# Antibody Fv design against a Rheinheimera MoaD/ThiS family protein

Target, a MoaD/ThiS family protein from Rheinheimera: MNQAPVTEVLFFASLREAMQIGNLKLTLTKPVEVKDLILMIAGQSALFAAALTERELLVAINEQLASQQSMVQPGDTIALFPPVTGG

Starting Fv, with heavy (HC) and light (LC) chains each numbered sequentially: VH: EVQLQQSGPELEKPGASVKISCMASGYDFTLNDMNWVKQSNGKSLEWIGNIDPYLGEARYNQKFKDKATLTVDKSSSTAYMQLKSLTSEDSAVYYCARFLFVIEEDDQGDYWGQGTSVTVSS VL: DIVMTQSPATLSVTPGDRVSLSCRASQSISIMLHWYQQKSHESPRLLIKYAYGSVIPSRFSGSGSGSDFTLSINSVEPEDVGVYYCQNDFQLTTTFGSGTKLEIK

The two are predicted to dock like this:
Amino acid sequence: MNQAPVTEVLFFASLREAMQIGNLKLTLTKPVEVKDLILMIAGQSALFAAALTERELLVAINEQLASQQSMVQPGDTIALFPPVTGG
Amino acid sequence: EVQLQQSGPELEKPGASVKISCMASGYDFTLNDMNWVKQSNGKSLEWIGNIDPYLGEARYNQKFKDKATLTVDKSSSTAYMQLKSLTSEDSAVYYCARFLFVIEEDDQGDYWGQGTSVTVSS
Amino acid sequence: DIVMTQSPATLSVTPGDRVSLSCRASQSISIMLHWYQQKSHESPRLLIKYAYGSVIPSRFSGSGSGSDFTLSINSVEPEDVGVYYCQNDFQLTTTFGSGTKLEIK
């Protein structure tokens, strides 16, 4: 609890609707790649797994565009969103 | 405080069915899948399946797909597992469990029920 | 199915020893591996999540990625007696290892 800062993951656009929640808060004890963070979240429920694996996702870390291979530090804010599709 | 309270021990005859309950309290029952695990001989752990309590959709380990049926009652925050066509190989302790918890809340981590012993007599 | 192989089956140690428990997956599971402790007459308890993430700051630490994972106990205490299980949850499937029994001699 008092050992690690809160890491927040935000969901936008059609991803937010599929997740049925706008954000998650979690505690990381070590840096992880974005792709592994996504796997951690997808493992929490079938709803999350479907939402996160059935579409291409773009990533921002602390409001700067990043990739799924980028490292997330404990306490970062991560935004996940689908590519613009003209919808 | 998060608690998973399971129903009591069952003694059954071969061919019967049994339904085990797992009542959740201390968190929003709909936020996390409920898992079921079989422990045989006091050591061997096997995942039976899980159920999404919001949608009521279950997923099964293929080994248990024709043995177990998972359901939920959202109004009572209770998950159920029914085991059918019991044989002596179904004698085990069965746990309900909320596995790894990613969402930050006052209660962090996993939680397991106390286990329900099922004994199938020959 | 992903098979989780744990070794050794039983480990007898002296308090204060540094020990390592091995878990090997039959295919790569990235960091989707967790470690549990089960003491006699208790339900399992999560120790390590996602290969290396300690749930409680403790003498327990995890390492590994892919298919080979290790649980380390820096200095064994008498209360550490029990069975240790690894668990994979890769792609929404879950399998457990056969367990390593830790004993104090």

All structures and effects described here come from computational prediction and assessment of the binding interface, not from measurement.

## 1. HC L100Y + HC I103Y

This mutant is predicted to leave binding about level with the starting design, which remains the parent. HC Tyr100 keeps the hydrogen bond to target Gln44, which uses its backbone. Also in CDR-H3, Tyr103 adds target Ile21 to the existing Leu24 contact, without evident benefit.

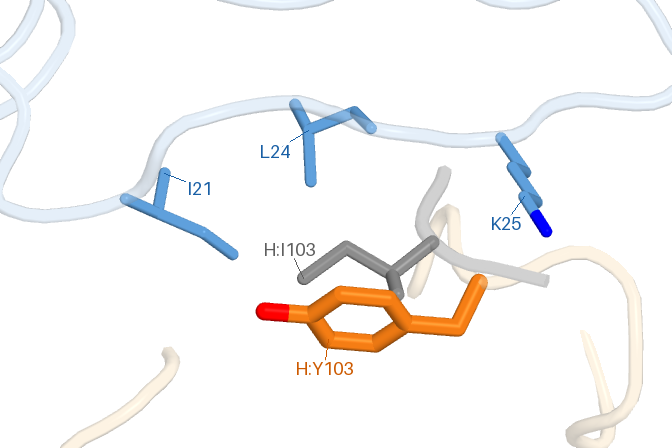
HC I103Y near target Ile21, Leu24 and Lys25, with the old side chain gray, the new one orange and target residues blue. Only one of the repeated predictions is pictured each time, with dashes for its possible hydrogen bonds; the text goes by what most predictions agree on, which may be fewer bonds.

## 2. HC L100V + LC G53E

The pair is predicted to boost binding and becomes the parent. In CDR-L2, Gly53 only grazes target Thr29, whereas Glu53 packs against this loop residue and hydrogen-bonds to its side chain and backbone. HC Val100 loses the bond to target Gln44, so the glutamate is the likelier source of the gain.

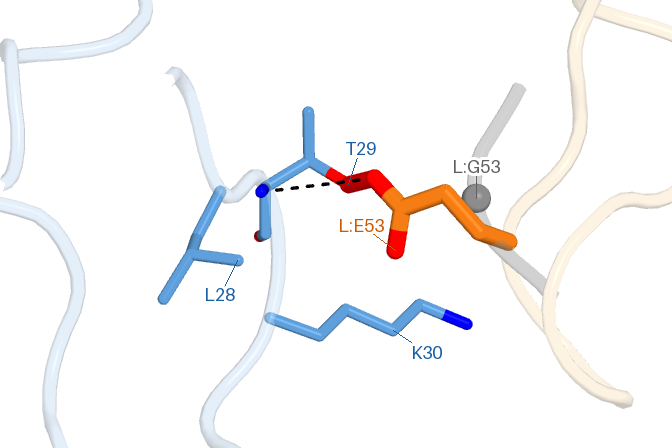
LC G53E beside target Leu28, Thr29 and Lys30.

## 3. HC I103L + LC Y52G

Predicted binding is essentially unchanged, and the parent stays. HC Leu103 retains target Leu24 but lets go of Gln44, while removing the LC Tyr52 ring nearly eliminates packing on target Lys30. Neither lost contact appears essential.

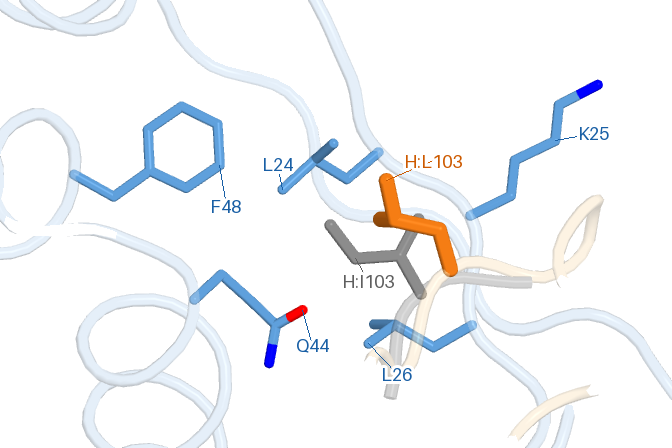
HC I103L with target Leu24, Leu26 and Gln44.

## 4. HC V102I + HC E104S

These edits make no clear difference to predicted binding and are not kept. HC Ile102 extends valine's contacts with target Met40 and Gln44 to Leu26 and Ile41. However, HC Ser104 gives up glutamate's packing and backbone hydrogen bond at the target's Lys25 strand, and HC Ile103 leaves target Leu24. Gains and losses may cancel.

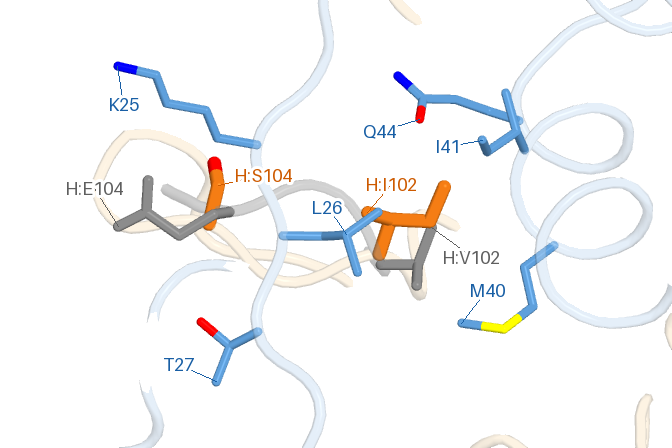
HC V102I + HC E104S near target Lys25, Leu26, Met40 and Gln44.

## 5. HC V102D + HC E104Y

The mutant is predicted to diminish binding and is dropped. HC Asp102 loses valine's packing on target Met40 and hardly reaches Gln44; a carboxylate probably suits this largely nonpolar patch poorly. HC Tyr104 trades the backbone bond with target Lys25 for contact with Leu24, while HC Ile103 shifts to target Leu26, Met40 and Ile41.

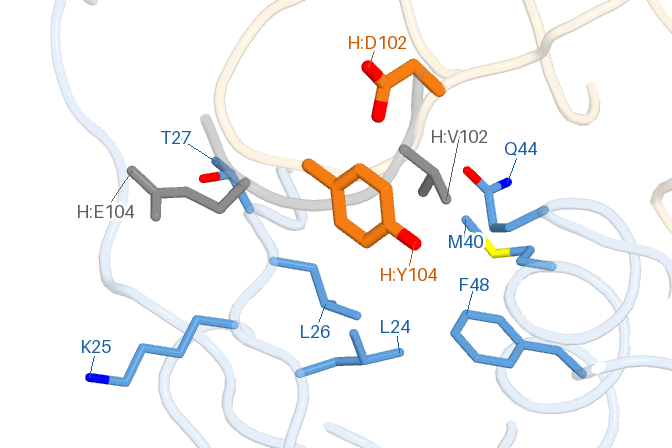
HC V102D + HC E104Y near target Leu24, Lys25, Met40 and Gln44.

## 6. LC S30D + LC I31K

Together these are predicted to diminish binding sharply, so the parent stands. In its CDR-L1, Ser30 hydrogen-bonds to target Asp36 and Ile31 packs against it. The mutant cannot be placed reliably on the target, but repulsion between LC Asp30 and target Asp36 is a plausible contributor.

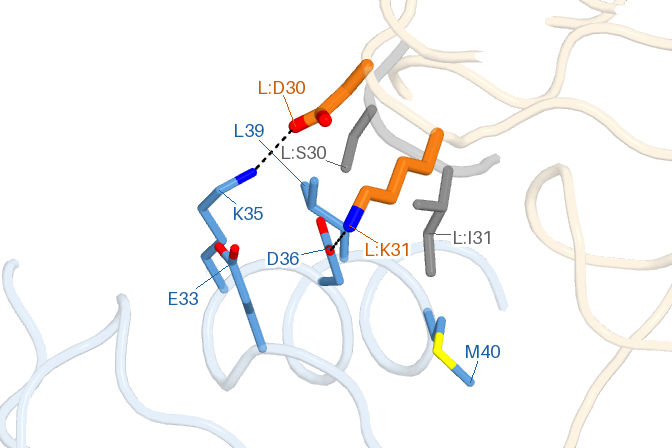
LC S30D + LC I31K with target Glu33, Lys35 and Asp36.

## 7. HC Q108E + LC E53Y

This combination is predicted to diminish binding and is set aside. LC Tyr53 packs on target Leu28 and bonds to the Lys30 backbone, but forfeits glutamate's hydrogen bonds to Thr29. That loss probably matters more than HC Glu108 giving up a glancing contact with target Thr27.

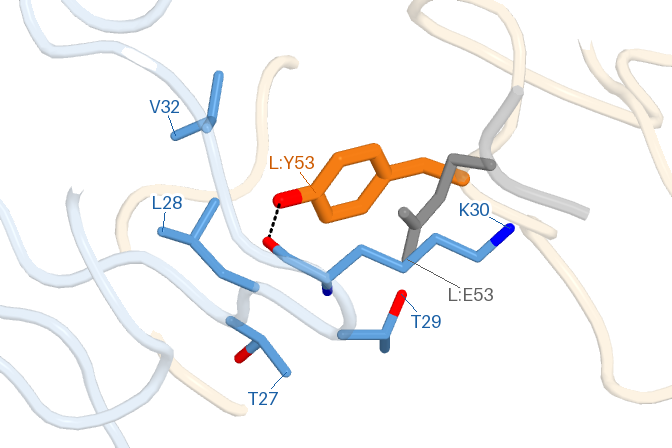
LC E53Y along the target loop from Leu28 to Lys30.

## 8. HC Q108L + LC I31Y

The edits are predicted to diminish binding greatly and are discarded. No dependable binding geometry emerges. HC Gln108 is peripheral in the parent, whereas LC Ile31 sits against target Asp36, so a bulky tyrosine crowding that helix is the more likely cause.

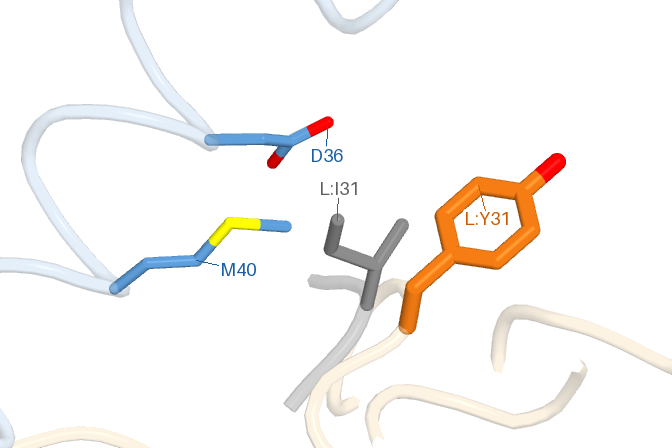
LC I31Y with target Asp36 and Met40.

## 9. LC S30R + LC F90L

This mutant is predicted to boost binding substantially and becomes the parent. Where LC Ser30 offers a hydrogen bond to target Asp36, the longer, positive Arg30 forms salt bridges with both Glu33 and Asp36 and packs along Lys35. In CDR-L3, Leu90 preserves phenylalanine's contact with target Leu39, which suggests that charge pairing drives the gain.

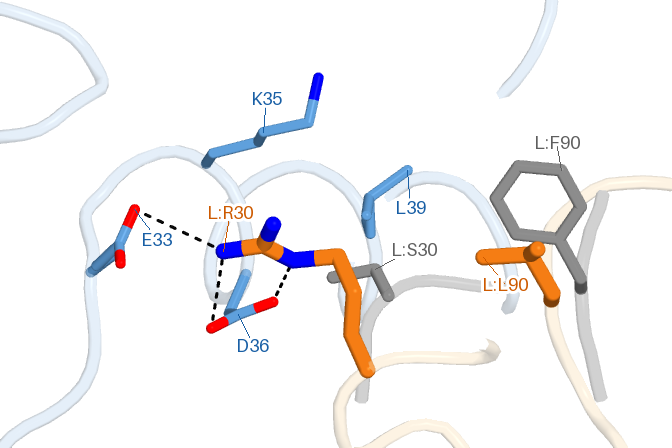
LC S30R + LC F90L with target Glu33, Lys35, Asp36 and Leu39.

## 10. HC D33H + LC Y50E

The pair is predicted to diminish binding severely and is not retained. In the parent, CDR-H1 Asp33 packs on target Ser45 and bonds to the Ala46 backbone, while CDR-L2 Tyr50 covers target Met40. Histidine may disrupt the polar fit, and glutamate is a poor partner for methionine, but the mutant's placement is too uncertain to tell.

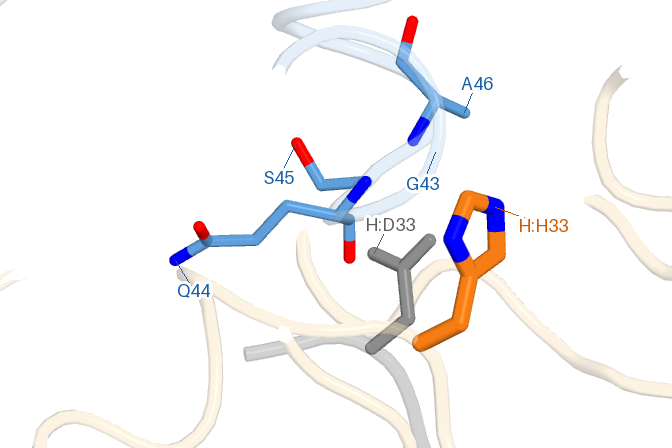
HC D33H near target Gln44, Ser45 and Ala46.

## 11. LC R30S + LC Y52L

These edits are predicted to diminish binding markedly, and the parent is kept. LC Ser30 replaces arginine's salt bridges with a hydrogen bond to target Asp36. LC Leu52 swaps packing on target Lys30 for a bond through its own backbone, and LC Glu53 loses part of its hold on target Thr29. The result supports a role for arginine without isolating it.

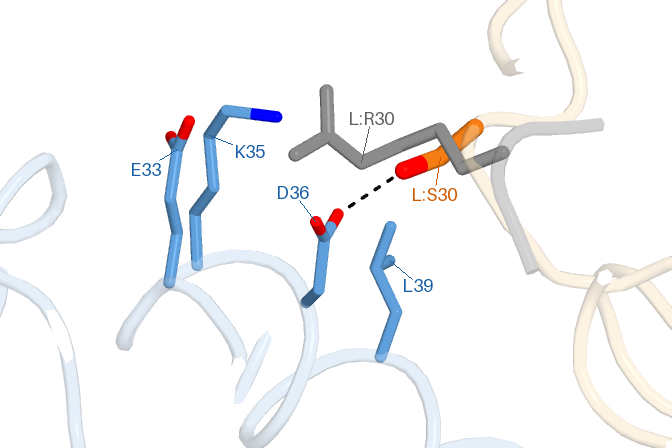
LC R30S facing target Glu33, Lys35 and Asp36.

## 12. HC E104L + LC D89N

The mutant is predicted to boost binding and takes over as parent. HC Leu104 packs on target Leu24 in place of glutamate's contact with Lys25, making a hydrophobic match. LC Asn89, like aspartate, only brushes target Gly43, but nearby LC Leu92 gains target Gly43, Ser45 and Ala46. Either change could outweigh the loss of HC Val102's packing on target Gln44.

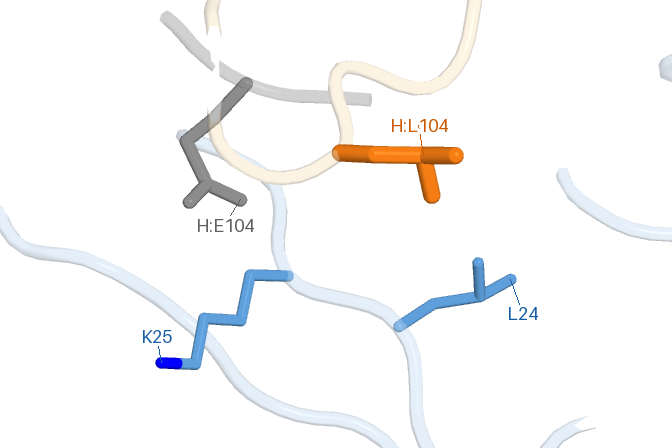
HC E104L near target Leu24 and Lys25, with the old binder overlaid on the new pose.

## 13. LC E53D + LC L90P

This pairing is predicted to diminish binding and is dropped. LC Asp53 still bonds to the target's Thr29 side chain, but seems too short to keep the backbone bond and packing. LC Pro90 abandons target Leu39, and HC Phe99 and Phe101 lose their backbone bonds to target Gln44.

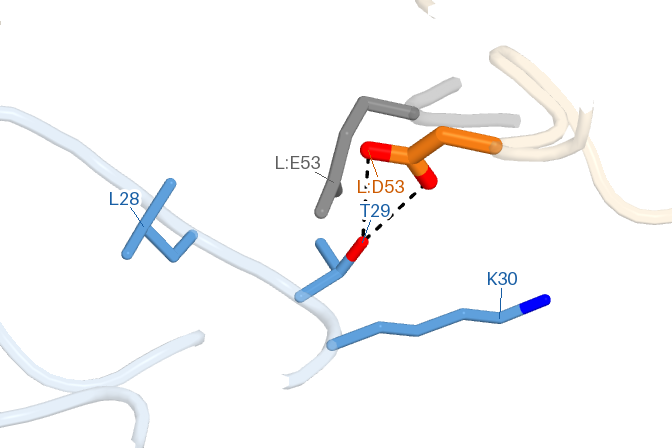
LC E53D beside target Leu28, Thr29 and Lys30.

## 14. HC N32F + HC L104E

The changes are predicted to diminish binding, leaving the parent in place. HC Glu104 pairs with the target's Lys25 backbone and touches Leu26, at the expense of leucine's Leu24 contact. In CDR-H1, Phe32 makes little more contact than asparagine, skimming target Gln44 and Ser45, while HC Phe99 loses its bond to Gln44.

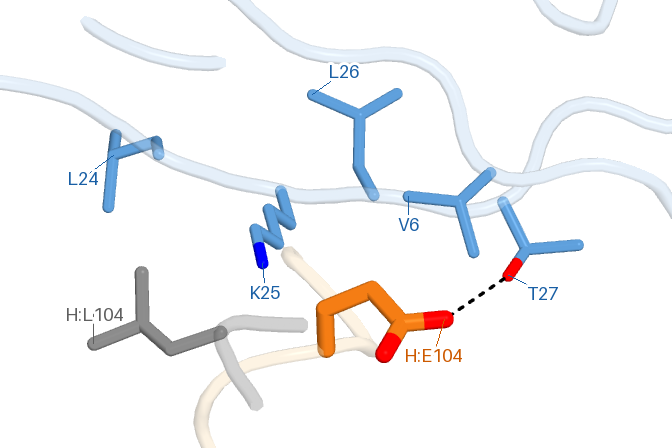
HC L104E along target Leu24, Lys25 and Leu26.

## 15. HC V102W + HC L104F

This mutant is predicted to diminish binding and is not carried forward. HC Trp102 adds target Leu26 to valine's contacts, but HC Phe104 leaves target Leu24 and scarcely meets Lys25. HC Phe99 and Phe101 also lose their bonds to target Gln44, suggesting that the large rings unsettle CDR-H3.

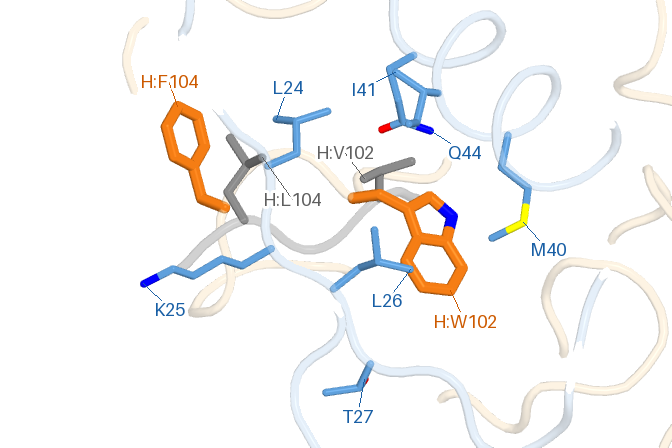
HC V102W + HC L104F near target Leu24, Leu26, Met40 and Gln44.

## 16. HC N32F + HC D33N

The pair is predicted to diminish binding steeply and is discarded. HC Phe32 now packs on target Gln44, and HC Asn33 exchanges aspartate's bond to target Ala46 for a backbone bond with Gln44. HC Phe99 loses its own bond there, while HC Asp52 and Tyr54 gain contacts around target Ala46 and Leu47. These shifts do not readily explain so large a drop.

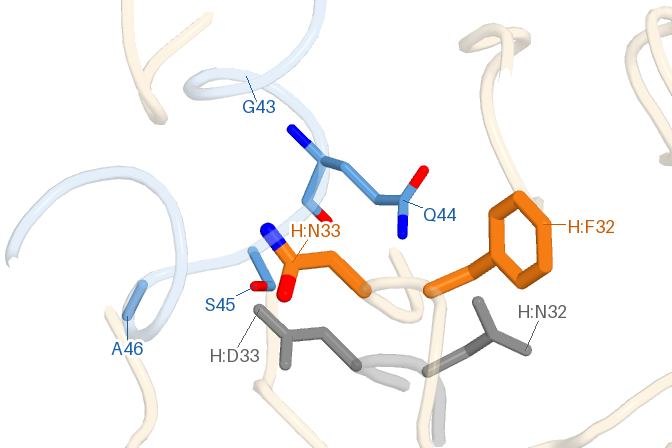
HC N32F + HC D33N near target Gln44, Ser45 and Ala46.

## 17. HC D33N + HC L104E

This combination is predicted to diminish binding, so the parent holds. HC Asn33 again bonds to the target's Gln44 backbone, leaving Ser45 and Ala46, and HC Glu104 gives up target Leu24. HC Phe99, Phe101 and Val102 all lose their bonds to target Gln44. New bonds from HC Asp52 to target Ala46 and Leu47 apparently cannot compensate.

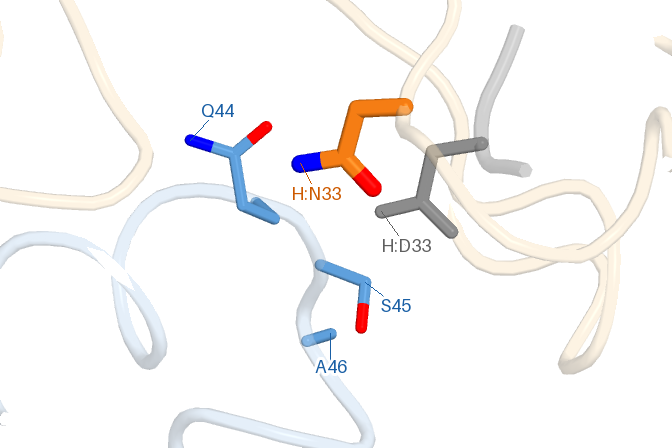
HC D33N with target Gln44, Ser45 and Ala46.

## 18. HC F101D + LC I31K

The edits are predicted to diminish binding drastically and are not kept. LC Lys31 loses isoleucine's packing on target Asp36 and Met40 and forms no salt bridge, despite the opposite charge nearby. With HC Asp101, the backbone bonds from HC positions 99, 101 and 102 to target Gln44 disappear, so both edits may contribute.

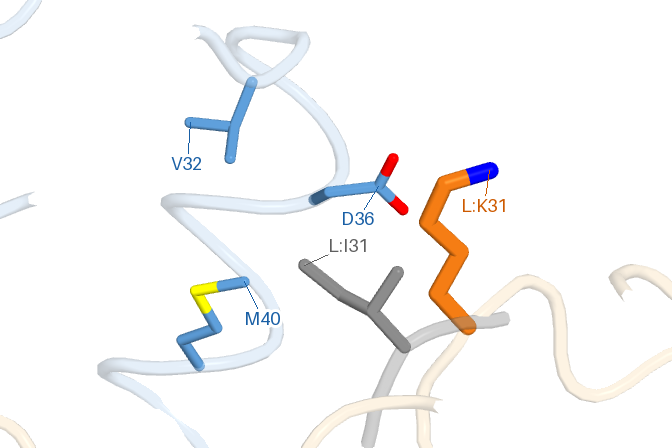
LC I31K near target Val32, Asp36 and Met40.

## Final design

Mutant 12 is the best overall, carrying HC L100V + HC E104L + LC S30R + LC G53E + LC D89N + LC F90L. Its interface is confidently modelled, and the edits are predicted to boost binding greatly over the start.

Final sequence: VH: EVQLQQSGPELEKPGASVKISCMASGYDFTLNDMNWVKQSNGKSLEWIGNIDPYLGEARYNQKFKDKATLTVDKSSSTAYMQLKSLTSEDSAVYYCARFVFVILEDDQGDYWGQGTSVTVSS VL: DIVMTQSPATLSVTPGDRVSLSCRASQSIRIMLHWYQQKSHESPRLLIKYAYESVIPSRFSGSGSGSDFTLSINSVEPEDVGVYYCQNNLQLTTTFGSGTKLEIK

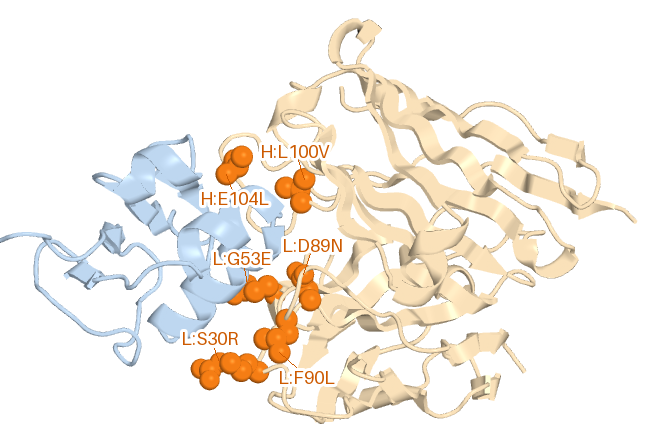
The final complex, with the target pale blue, the binder pale orange and side chains that differ from the start as orange spheres.

## What the predictions favor

Because the edits come in pairs, preferences at single positions are inferences. The predictions favor a long, positive arginine at LC 30, reaching target Glu33 and Asp36, and a glutamate at LC 53, long enough to engage both the side chain and backbone of target Thr29.

The target's Leu39 and Met40 suit nonpolar packing from LC Ile31, Met32, Tyr50 and Leu90 and HC Val102. At the neighboring strand, HC Leu104 covers target Leu24 while HC Glu105 forms a salt bridge with Lys25. Target Gln44 anchors the CDR-H3 backbone at Phe99, Phe101 and Val102, with HC Asp33 and LC Leu92 holding the target's Ser45 and Ala46.

The predictions disfavor charged replacements at LC 31, LC 50, HC 101 and HC 102, large rings at LC 31 or HC 104, and replacing HC Asp33. HC 103 and LC 52 appear more tolerant. Extra contacts seem to be of little use when they cost the backbone hydrogen bonds to target Gln44.